Substitutions in a nanobody designed against an Enterococcus VRR-NUC protein

The starting design was a nanobody (VHH) modelled against a VRR-NUC domain-containing protein from Enterococcus. Nothing was measured in a lab: both the structures and the effect of each change were computed.

Target sequence: MILEKDVESYFKKQIEKKGAWCPKWESPGTRGVPDRLVFLPEGRITVVEMKRPKGGVVSKSQKKIAEKLRDLGHSVWHCYSKEEADWLINTFEEMGWLQ

Starting nanobody: DVQLQESGGGSVQAGGSLTLSCTASGLVYDIYRAGWYRQAPGKERELIATISDLGDTLYKDSVQGRFIITRDNTGDNTKSTVTLQMNRLKPEDTAVYYCNTFLRRTSRETWGQGTRVTVSS

Predicted complex (target, then binder):
């Protein structure tokens, strides 16, 4: 059984090997913030929400925060597996955003 | 598995617009991400736009603000269309454009055969 924390740990490890910094986002008093901030080279920032591979759901508070971020021009990525993590990291590489 | 059919390529003068379409059929509800790549003569294929099943988009800097990727599923769950609206086209946008999809369950990519876009100065 693959847990959400296993996907999260994998994503952090893999993307930080590529020159990013992927700290946990904690916001006391604000529910539903994505799990991870992703700081990329050249001043780029995005956010990633980790979900367990089976039965993971996006809560109402998570949807509300995601809408706020999108209204401000930020993408919120949802990641349900190590395979999706690999895809996302490769996407950033193909965009030229990772070293 | 899905099958992809691309259309909308052609020739246009600089400053013009084209709309590319990619119609997916088969297990379209399993498509996690879709995207457009392009390959100019003598160059490596490059990813220029992608869209998730939740509508999140990402654009390469060279097309940001000029290209718009959208995704629409039909109500019958047998077809999904991914569209690339290309505006203010430049000669450097000349390439063969490929649609691609990523299936969630199998983690498998599927590619279209490509459609040619030529932008003359």
């Amino acid at each position: 059984m693959i847990l959400e924390k296993d996907v999260e740990s994998y994503f952090k490890k893999q993307i930080e090997k590529k020159g990013a910094w992927c700290p946990k986002w904690e916001s006391p008093g604000t529910r539903g913030v994505p799990d991870r901030l992703v700081f990329l080279p050249e001043g780029r920032i995005t956010v990633v929400e980790m979900k367990r591979p089976k039965g993971g759901v996006v809560s109402k508070s998570q949807k509300k925060i995601a809408e706020k971020l999108r209204d401000l021009g930020h993408s919120v990525w949802h990641c349900y597996s190590k395979e999706e993590a690999d895809w996302l990291i490769n996407t950033f590489e193909e965009m030229g955003w990772l070293q | 598995d899905v099958q992809l059919q691309e259309s909308g390529g052609g020739s246009v003068q600089a400053g013009g617009s084209l709309t590319l379409s990619c119609t997916a059929s088969g297990l379209v509800y399993d498509i996690y991400r879709a995207g457009w790549y392009r390959q100019a003569p003598g160059k490596e294929r490059e990813l220029i736009a992608t869209i998730s099943d939740l509508g999140d988009t990402l654009y390469k800097d060279s097309v940001q603000g000029r290209f718009i990727i959208t995704r629409d599923n039909t109500g019958d769950n047998t077809k999904s269309t991914v569209t690339l609206q290309m505006n203010r086209l430049k000669p450097e946008d000349t390439a063969v454009y490929y649609c691609n999809t990523f299936l969630r369950r199998t983690s498998r990519e599927t590619w279209g055969q490509g459609t040619r876009v030529t932008v003359s100065s």

Residues are numbered sequentially along each chain, not by an antibody scheme. The nanobody sat across a strand carrying target W77 and H78 and a helix running from target E83 to M95. In CDR1, Y32 hydrogen-bonded to that strand, and R33 lay against target W77 and W87. In CDR2, D56 paired with target R70, and L58 rested in a hydrophobic patch. CDR3 met the helix through F102, R104 and S107. The framework also took part, with Y37, L47 and K60 around target E94 and M95, and D61 in a salt bridge with target R44. Each variant was made from the best design so far, called the parent.

The first variant, Y59W, enlarged a CDR2 tyrosine that only grazed target M95 and W97. The predicted stability of the complex was essentially unchanged, and the parent stayed. The tryptophan grazed the same two residues, so the larger ring apparently found little extra surface to cover, although binder Y32 picked up contact with target W87.

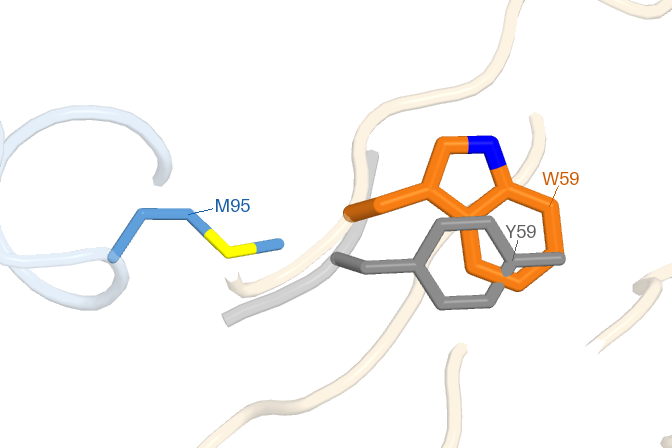
Y59W beside target M95, with the old side chain in gray, the new one in orange and target residues in blue. These views use one predicted model apiece and draw its polar contacts as dashes; the text follows the consensus of the predictions, so the two can differ.

Y32D+T57I+F102L changed all three loops. Y32 had bonded to the backbone of target H78 and touched E84, T57 had made a backbone hydrogen bond to target S75, and F102 had leaned on target W87. The variant appeared to compromise predicted binding and was dropped. It could not be placed reliably on the target. Removing two aromatic rings may have cost packing, but the three effects could not be separated.

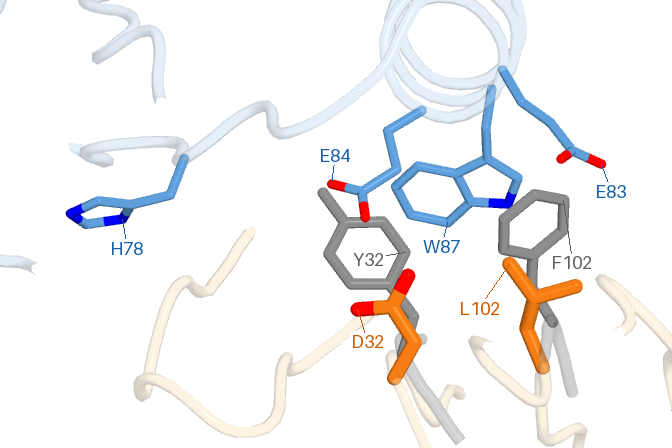
Y32D and F102L with target H78, E83, E84 and W87.

D56L+R104P replaced two charged residues, D56 having formed a salt bridge with target R70 and R104 another with target E84. Against the parent, it lost heavily on predicted affinity. No dependable pose emerged. Neither new side chain could form an ion pair, and proline may also have distorted CDR3.

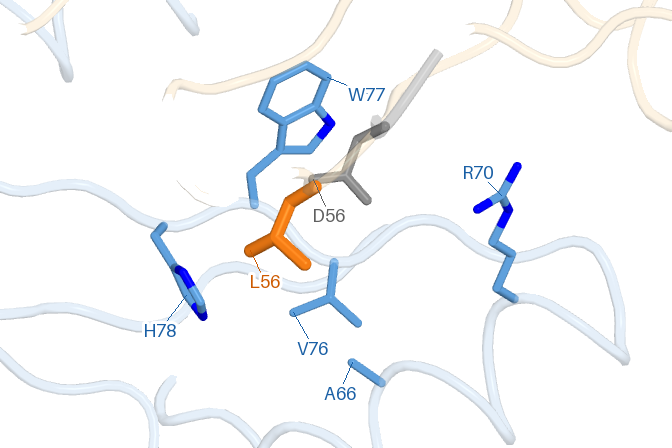
D56L near target R70, V76, W77 and H78.

In L58V+R104N, the leucine had nestled among target W77, F92, M95 and W97, and the arginine had paired with target E84. Once both were replaced, the modelled interaction was severely undermined, and the pose became uncertain. Valine probably reached less far into the hydrophobic patch, while asparagine lacked both the length and the charge of arginine.

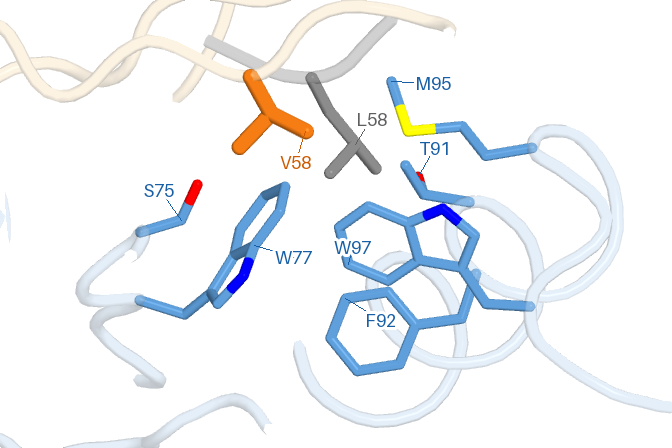
L58V among target W77, T91, F92, M95 and W97.

Y59D returned to the tyrosine that skimmed target M95 and W97. If tested, this variant would be expected to come out behind the parent. The aspartate only brushed target M95, and added packing by binder Y32, F102 and E109 did not compensate. The contacts did not explain the loss, though a charge beside a hydrophobic patch may have been unfavorable.

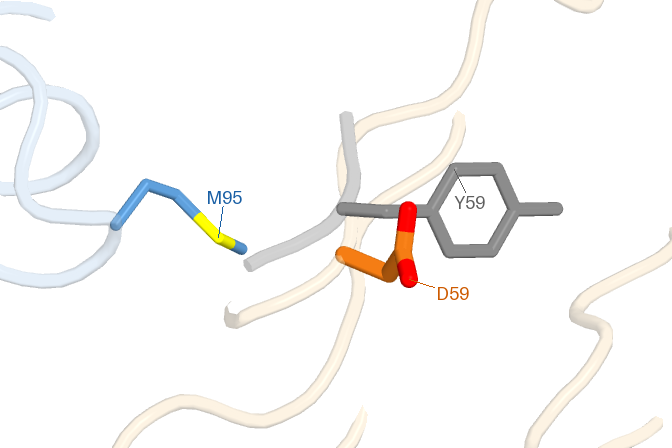
Y59D beside target M95.

D56V+S107N altered the aspartate that paired with target R70 and lay along V76 and W77, together with a serine touching target E83. The combination was predicted to destabilize the complex greatly. With no trustworthy pose, the cause remained open: the lost salt bridge, a branched valine that suited the loop poorly, or the larger residue at binder position 107.

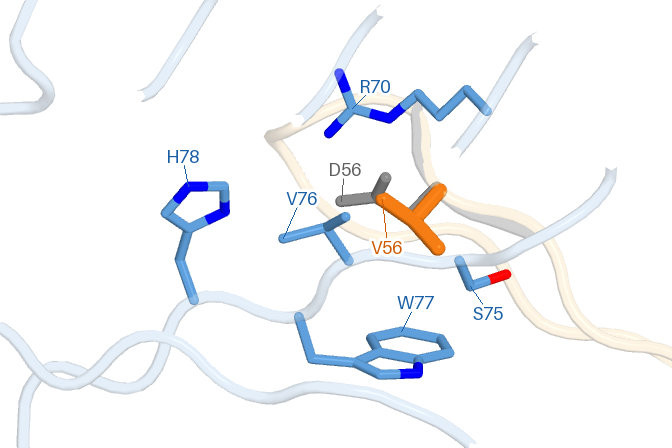
D56V laid onto the parent's pose, near target R70, S75, V76 and W77.

R33M+D56E+L58R changed three residues that all touched target W77, with D56 also bridging to target R70 and L58 covering target F92, M95 and W97. In the prediction, binding appeared badly compromised, and the nanobody had no reliable placement. Glutamate kept the negative charge, so a plausible culprit was the arginine introduced at the hydrophobic patch, though it was never tried alone.

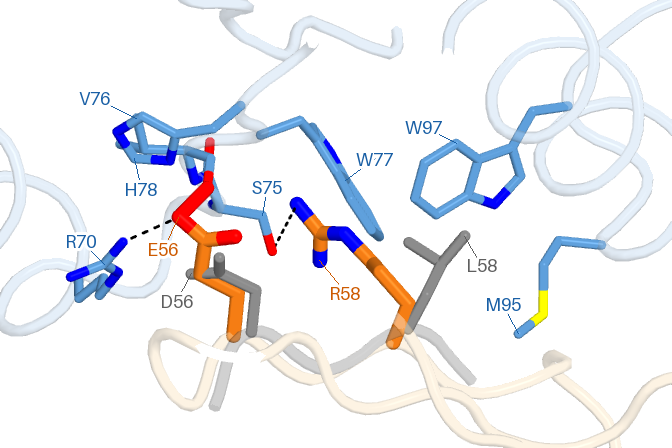
L58R and D56E with target R70, W77, M95 and W97.

R33F+D56G replaced the arginine lying against target W77 and W87 and the aspartate paired with target R70. This variant won on predicted affinity and became the parent. F33 kept both tryptophan contacts and added target L88 and T91, while binder E109 gained contact with target W87. G56 gave up the salt bridge and scarcely reached the target. The likely explanation was that an uncharged ring suited this largely nonpolar surface well enough to outweigh the missing ion pair.

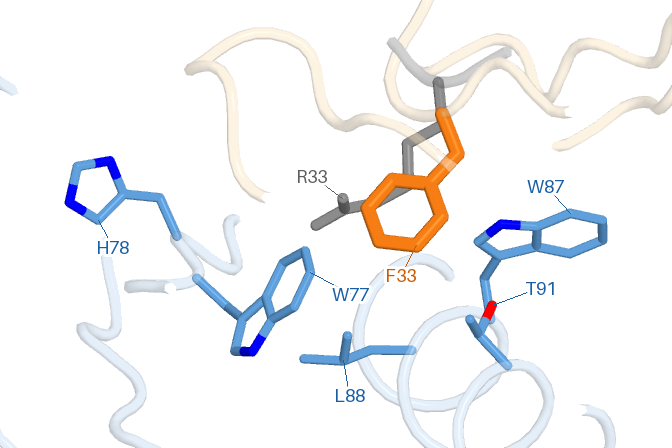
R33F among target W77, W87, L88 and T91.

Y32T+R104K was made on this new parent, where Y32 bonded to the backbone of target H78 and touched E84 and W87, and R104 met target Y80 and paired with E84. With these substitutions, the modelled interaction was undermined. T32 touched target Y80 and hydrogen-bonded to E84 but let go of H78 and W87. K104 kept only target Y80, and binder Y37 lost target E94. New contacts, including a bond from binder D53 to target H78, seemingly could not offset these losses. Keeping a positive charge had not been enough to keep the salt bridge.

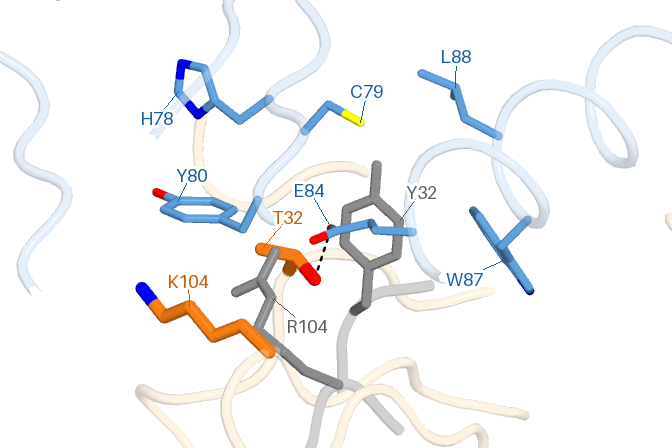
Y32T and R104K with target H78, Y80, E84 and W87.

In G56M+S107K+E109Q, the glycine had hardly met target S75 and W77, the serine had touched target E83, and the glutamate had rested on target W87. The variant was expected to fall behind the parent. Yet M56 packed against target S75 and W77, K107 formed a salt bridge with target E83, and Q109 stayed on target W87. Only the packing of binder Y37 against target E94 disappeared, so the contacts offered no clear explanation.

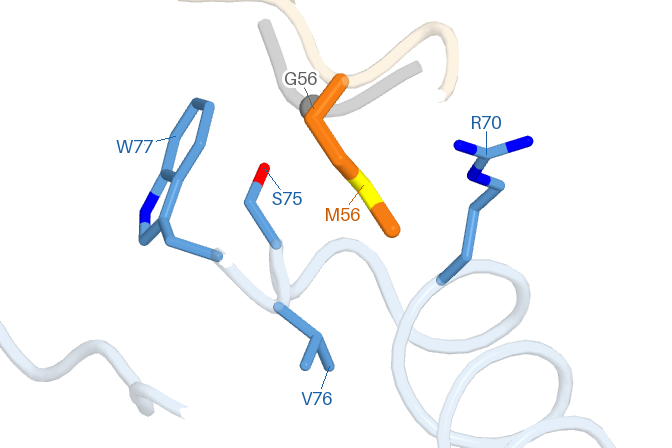
G56M near target R70, S75, V76 and W77.

L58N+Y59N+E109N placed asparagines where L58 had filled the hydrophobic patch, Y59 had grazed target M95 and E109 had touched target W87. The computed outcome was a less stable complex. N58 hydrogen-bonded to target S75 and kept W77 and W97, but lost F92 and M95; the other two asparagines made only glancing contact. A polar bond was probably a poor exchange for buried nonpolar surface.

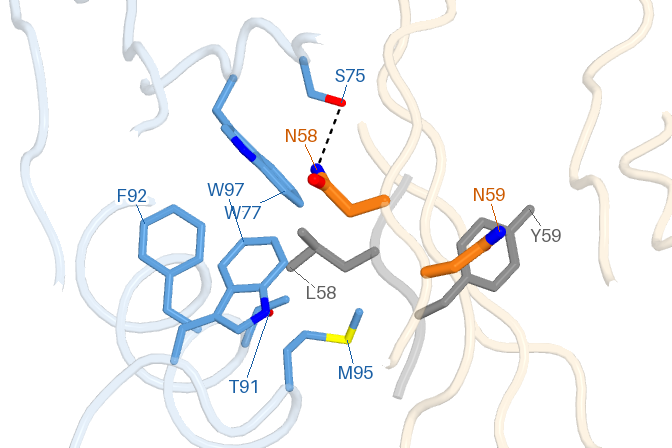
L58N and Y59N with target S75, W77, F92, M95 and W97.

F102K changed only the CDR3 phenylalanine resting on target W87. It appeared to weaken predicted binding. The lysine still touched that tryptophan, but binder E109 no longer did. A flexible, charged chain was presumably a poorer partner for the flat indole than an aromatic ring had been.

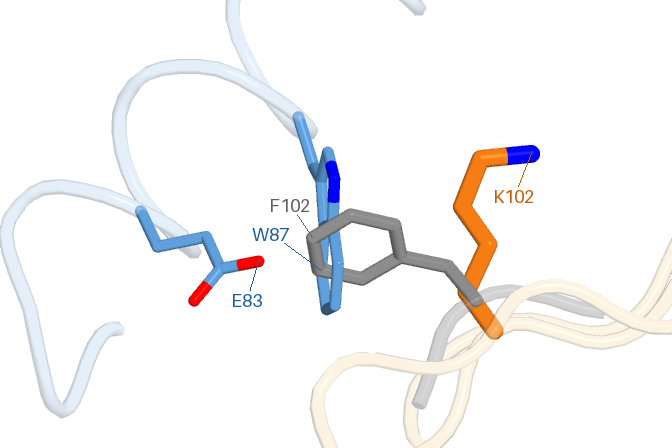
F102K beside target E83 and W87.

R104Y+S107N replaced the arginine that touched target Y80 and paired with E84, and the serine next to target E83. It lost to the parent on predicted affinity by a wide margin and gave no credible pose. Every variant lacking R104 had now fared poorly, which suggested that its salt bridge mattered. However, each carried a second substitution, and S107N had also figured in another large loss.

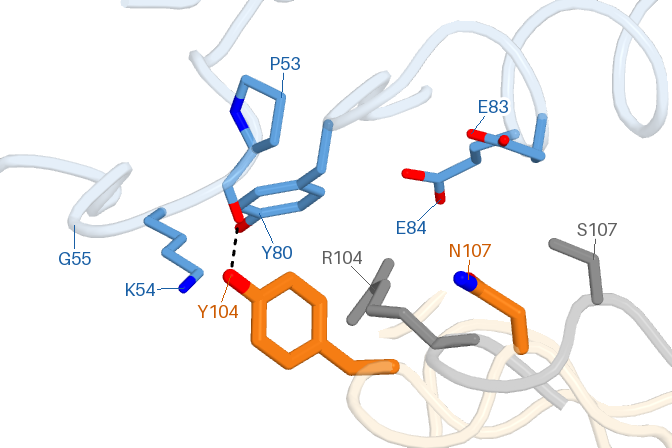
R104Y and S107N near target Y80, E83 and E84.

Y32W exchanged the tyrosine that bonded to the backbone of target H78 and lay against E84 and W87. Once it was made, the modelled interaction weakened. Tryptophan kept both packing contacts but not the hydrogen bond, which pointed to that bond as an important part of the tyrosine's contribution.

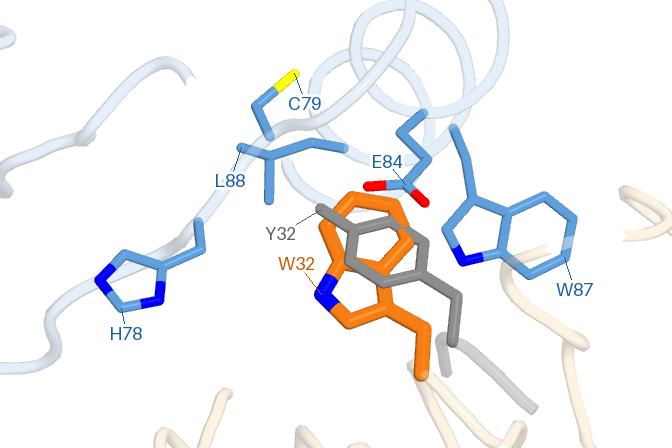
Y32W with target H78, E84 and W87.

S52T+L54F+Y59R changed CDR2, where S52 touched target W77, L54 touched target H78 and Y59 brushed target M95. The prediction put it behind the parent. T52 and R59 kept the old contacts, while F54 additionally reached target V58 and K63 and made a backbone hydrogen bond to target R70. These contacts did not account for the decline.

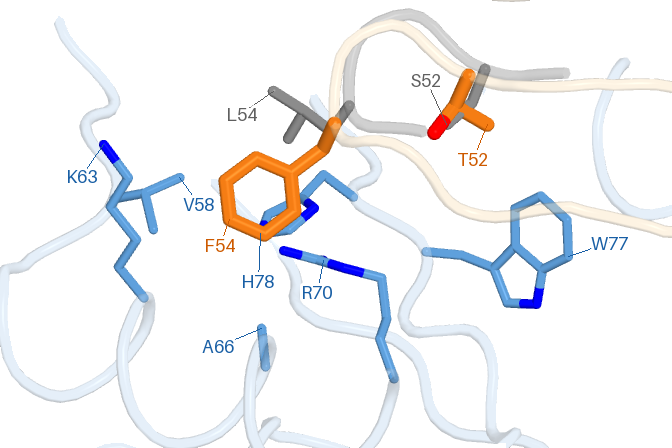
L54F and S52T with target V58, K63, R70, W77 and H78.

G56D restored the original aspartate in place of a glycine that barely reached target S75 and W77. It was predicted to stabilize the complex and was carried forward. D56 packed against both residues and recovered the salt bridge with target R70, the likely source of the gain, although binder Y37 lost its hold on target E94. The new parent differed from the start only by R33F, so the earlier improvement could now be credited to the phenylalanine, with glycine a costly passenger.

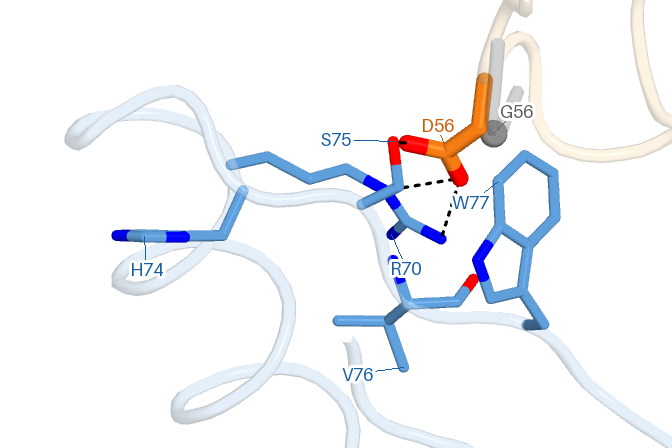
G56D near target R70, S75 and W77.

L54E+L58M+F102W altered the leucine on target H78, the leucine in the hydrophobic patch and the phenylalanine on target W87. Together they appeared to boost predicted binding, and all three entered the parent. E54 formed a salt bridge with target R70 and a hydrogen bond to H78. M58 kept the patch and added target T91, and W102 spread across target E83, E84 and W87. Binder Y37 regained its bond to target E94, while binder T50 and K60 met target M95. Charge pairing and broader packing could both have helped, but no substitution was isolated.

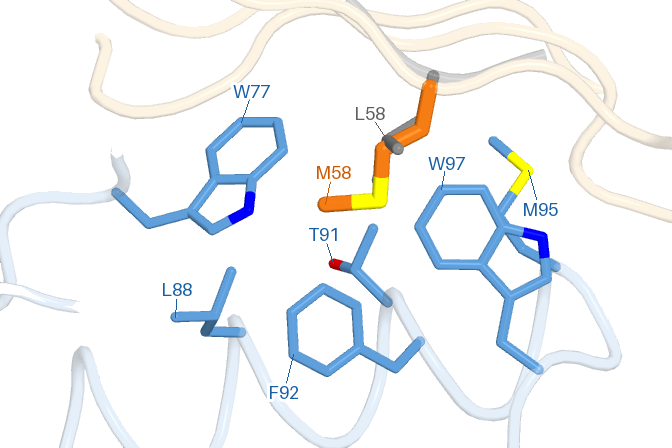
L58M among target W77, T91, F92, M95 and W97.

Y32K+Y59F replaced one tyrosine that bonded to target H78 and touched E84 and W87, and another that skimmed target M95 and W97. It roughly tied on predicted affinity, so the parent was retained. K32 kept the bond to the target H78 backbone and traded the W87 contact for a salt bridge with E84. F59 remained peripheral, and several contacts shifted elsewhere. The tie fitted the idea that the backbone bond mattered more at binder position 32 than the ring did.

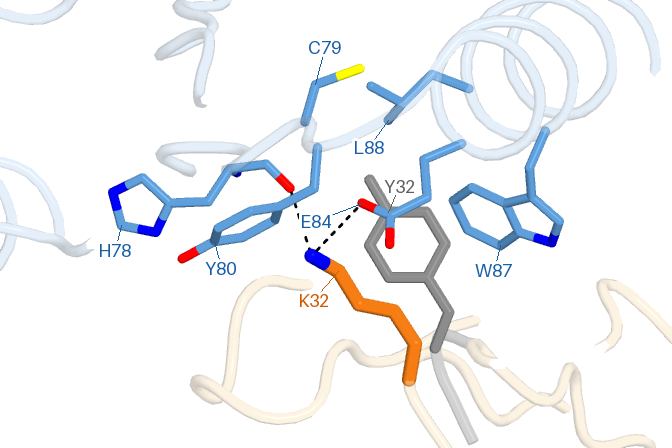
Y32K with target H78, E84 and W87.

The best design overall was therefore R33F+L54E+L58M+F102W, which had a confidently modelled interface and was predicted to bind far better than the start.

Final nanobody: DVQLQESGGGSVQAGGSLTLSCTASGLVYDIYFAGWYRQAPGKERELIATISDEGDTMYKDSVQGRFIITRDNTGDNTKSTVTLQMNRLKPEDTAVYYCNTWLRRTSRETWGQGTRVTVSS

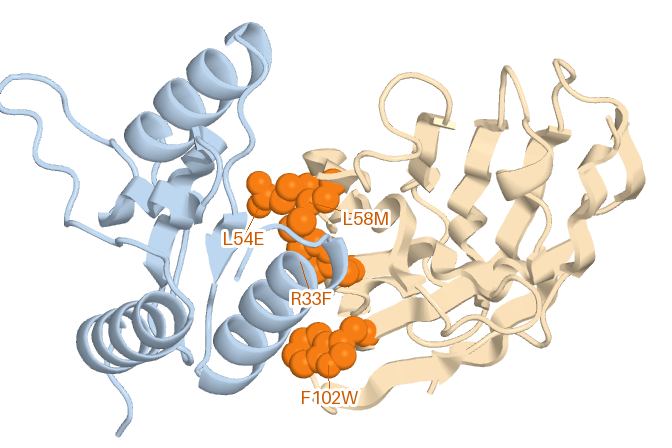
The final complex, with the target in pale blue, the binder in pale orange and side chains that differ from the start as orange spheres.

The predictions favored a binder that covered this target's nonpolar surface with large, uncharged side chains. Phenylalanine at binder position 33, against target W77, W87 and L88, was the best-supported improvement on the start. Position 58 suited leucine or methionine against target W77, F92, M95 and W97, and position 102 suited an aromatic ring on target W87.

Around that core, the predictions favored specific polar partners: aspartate at binder position 56, and possibly glutamate at 54, for target R70; arginine at 104 for target E84; and tyrosine, or perhaps lysine, at 32 for the backbone of target H78. Binder position 59 tolerated other aromatic rings but not aspartate. The predictions went against variants with short or polar residues at 58, lysine at 102, a replacement for R104, or a residue at 32 that missed the backbone bond, though several of these were seen only in combination. Extra contacts alone did not guarantee better predicted binding.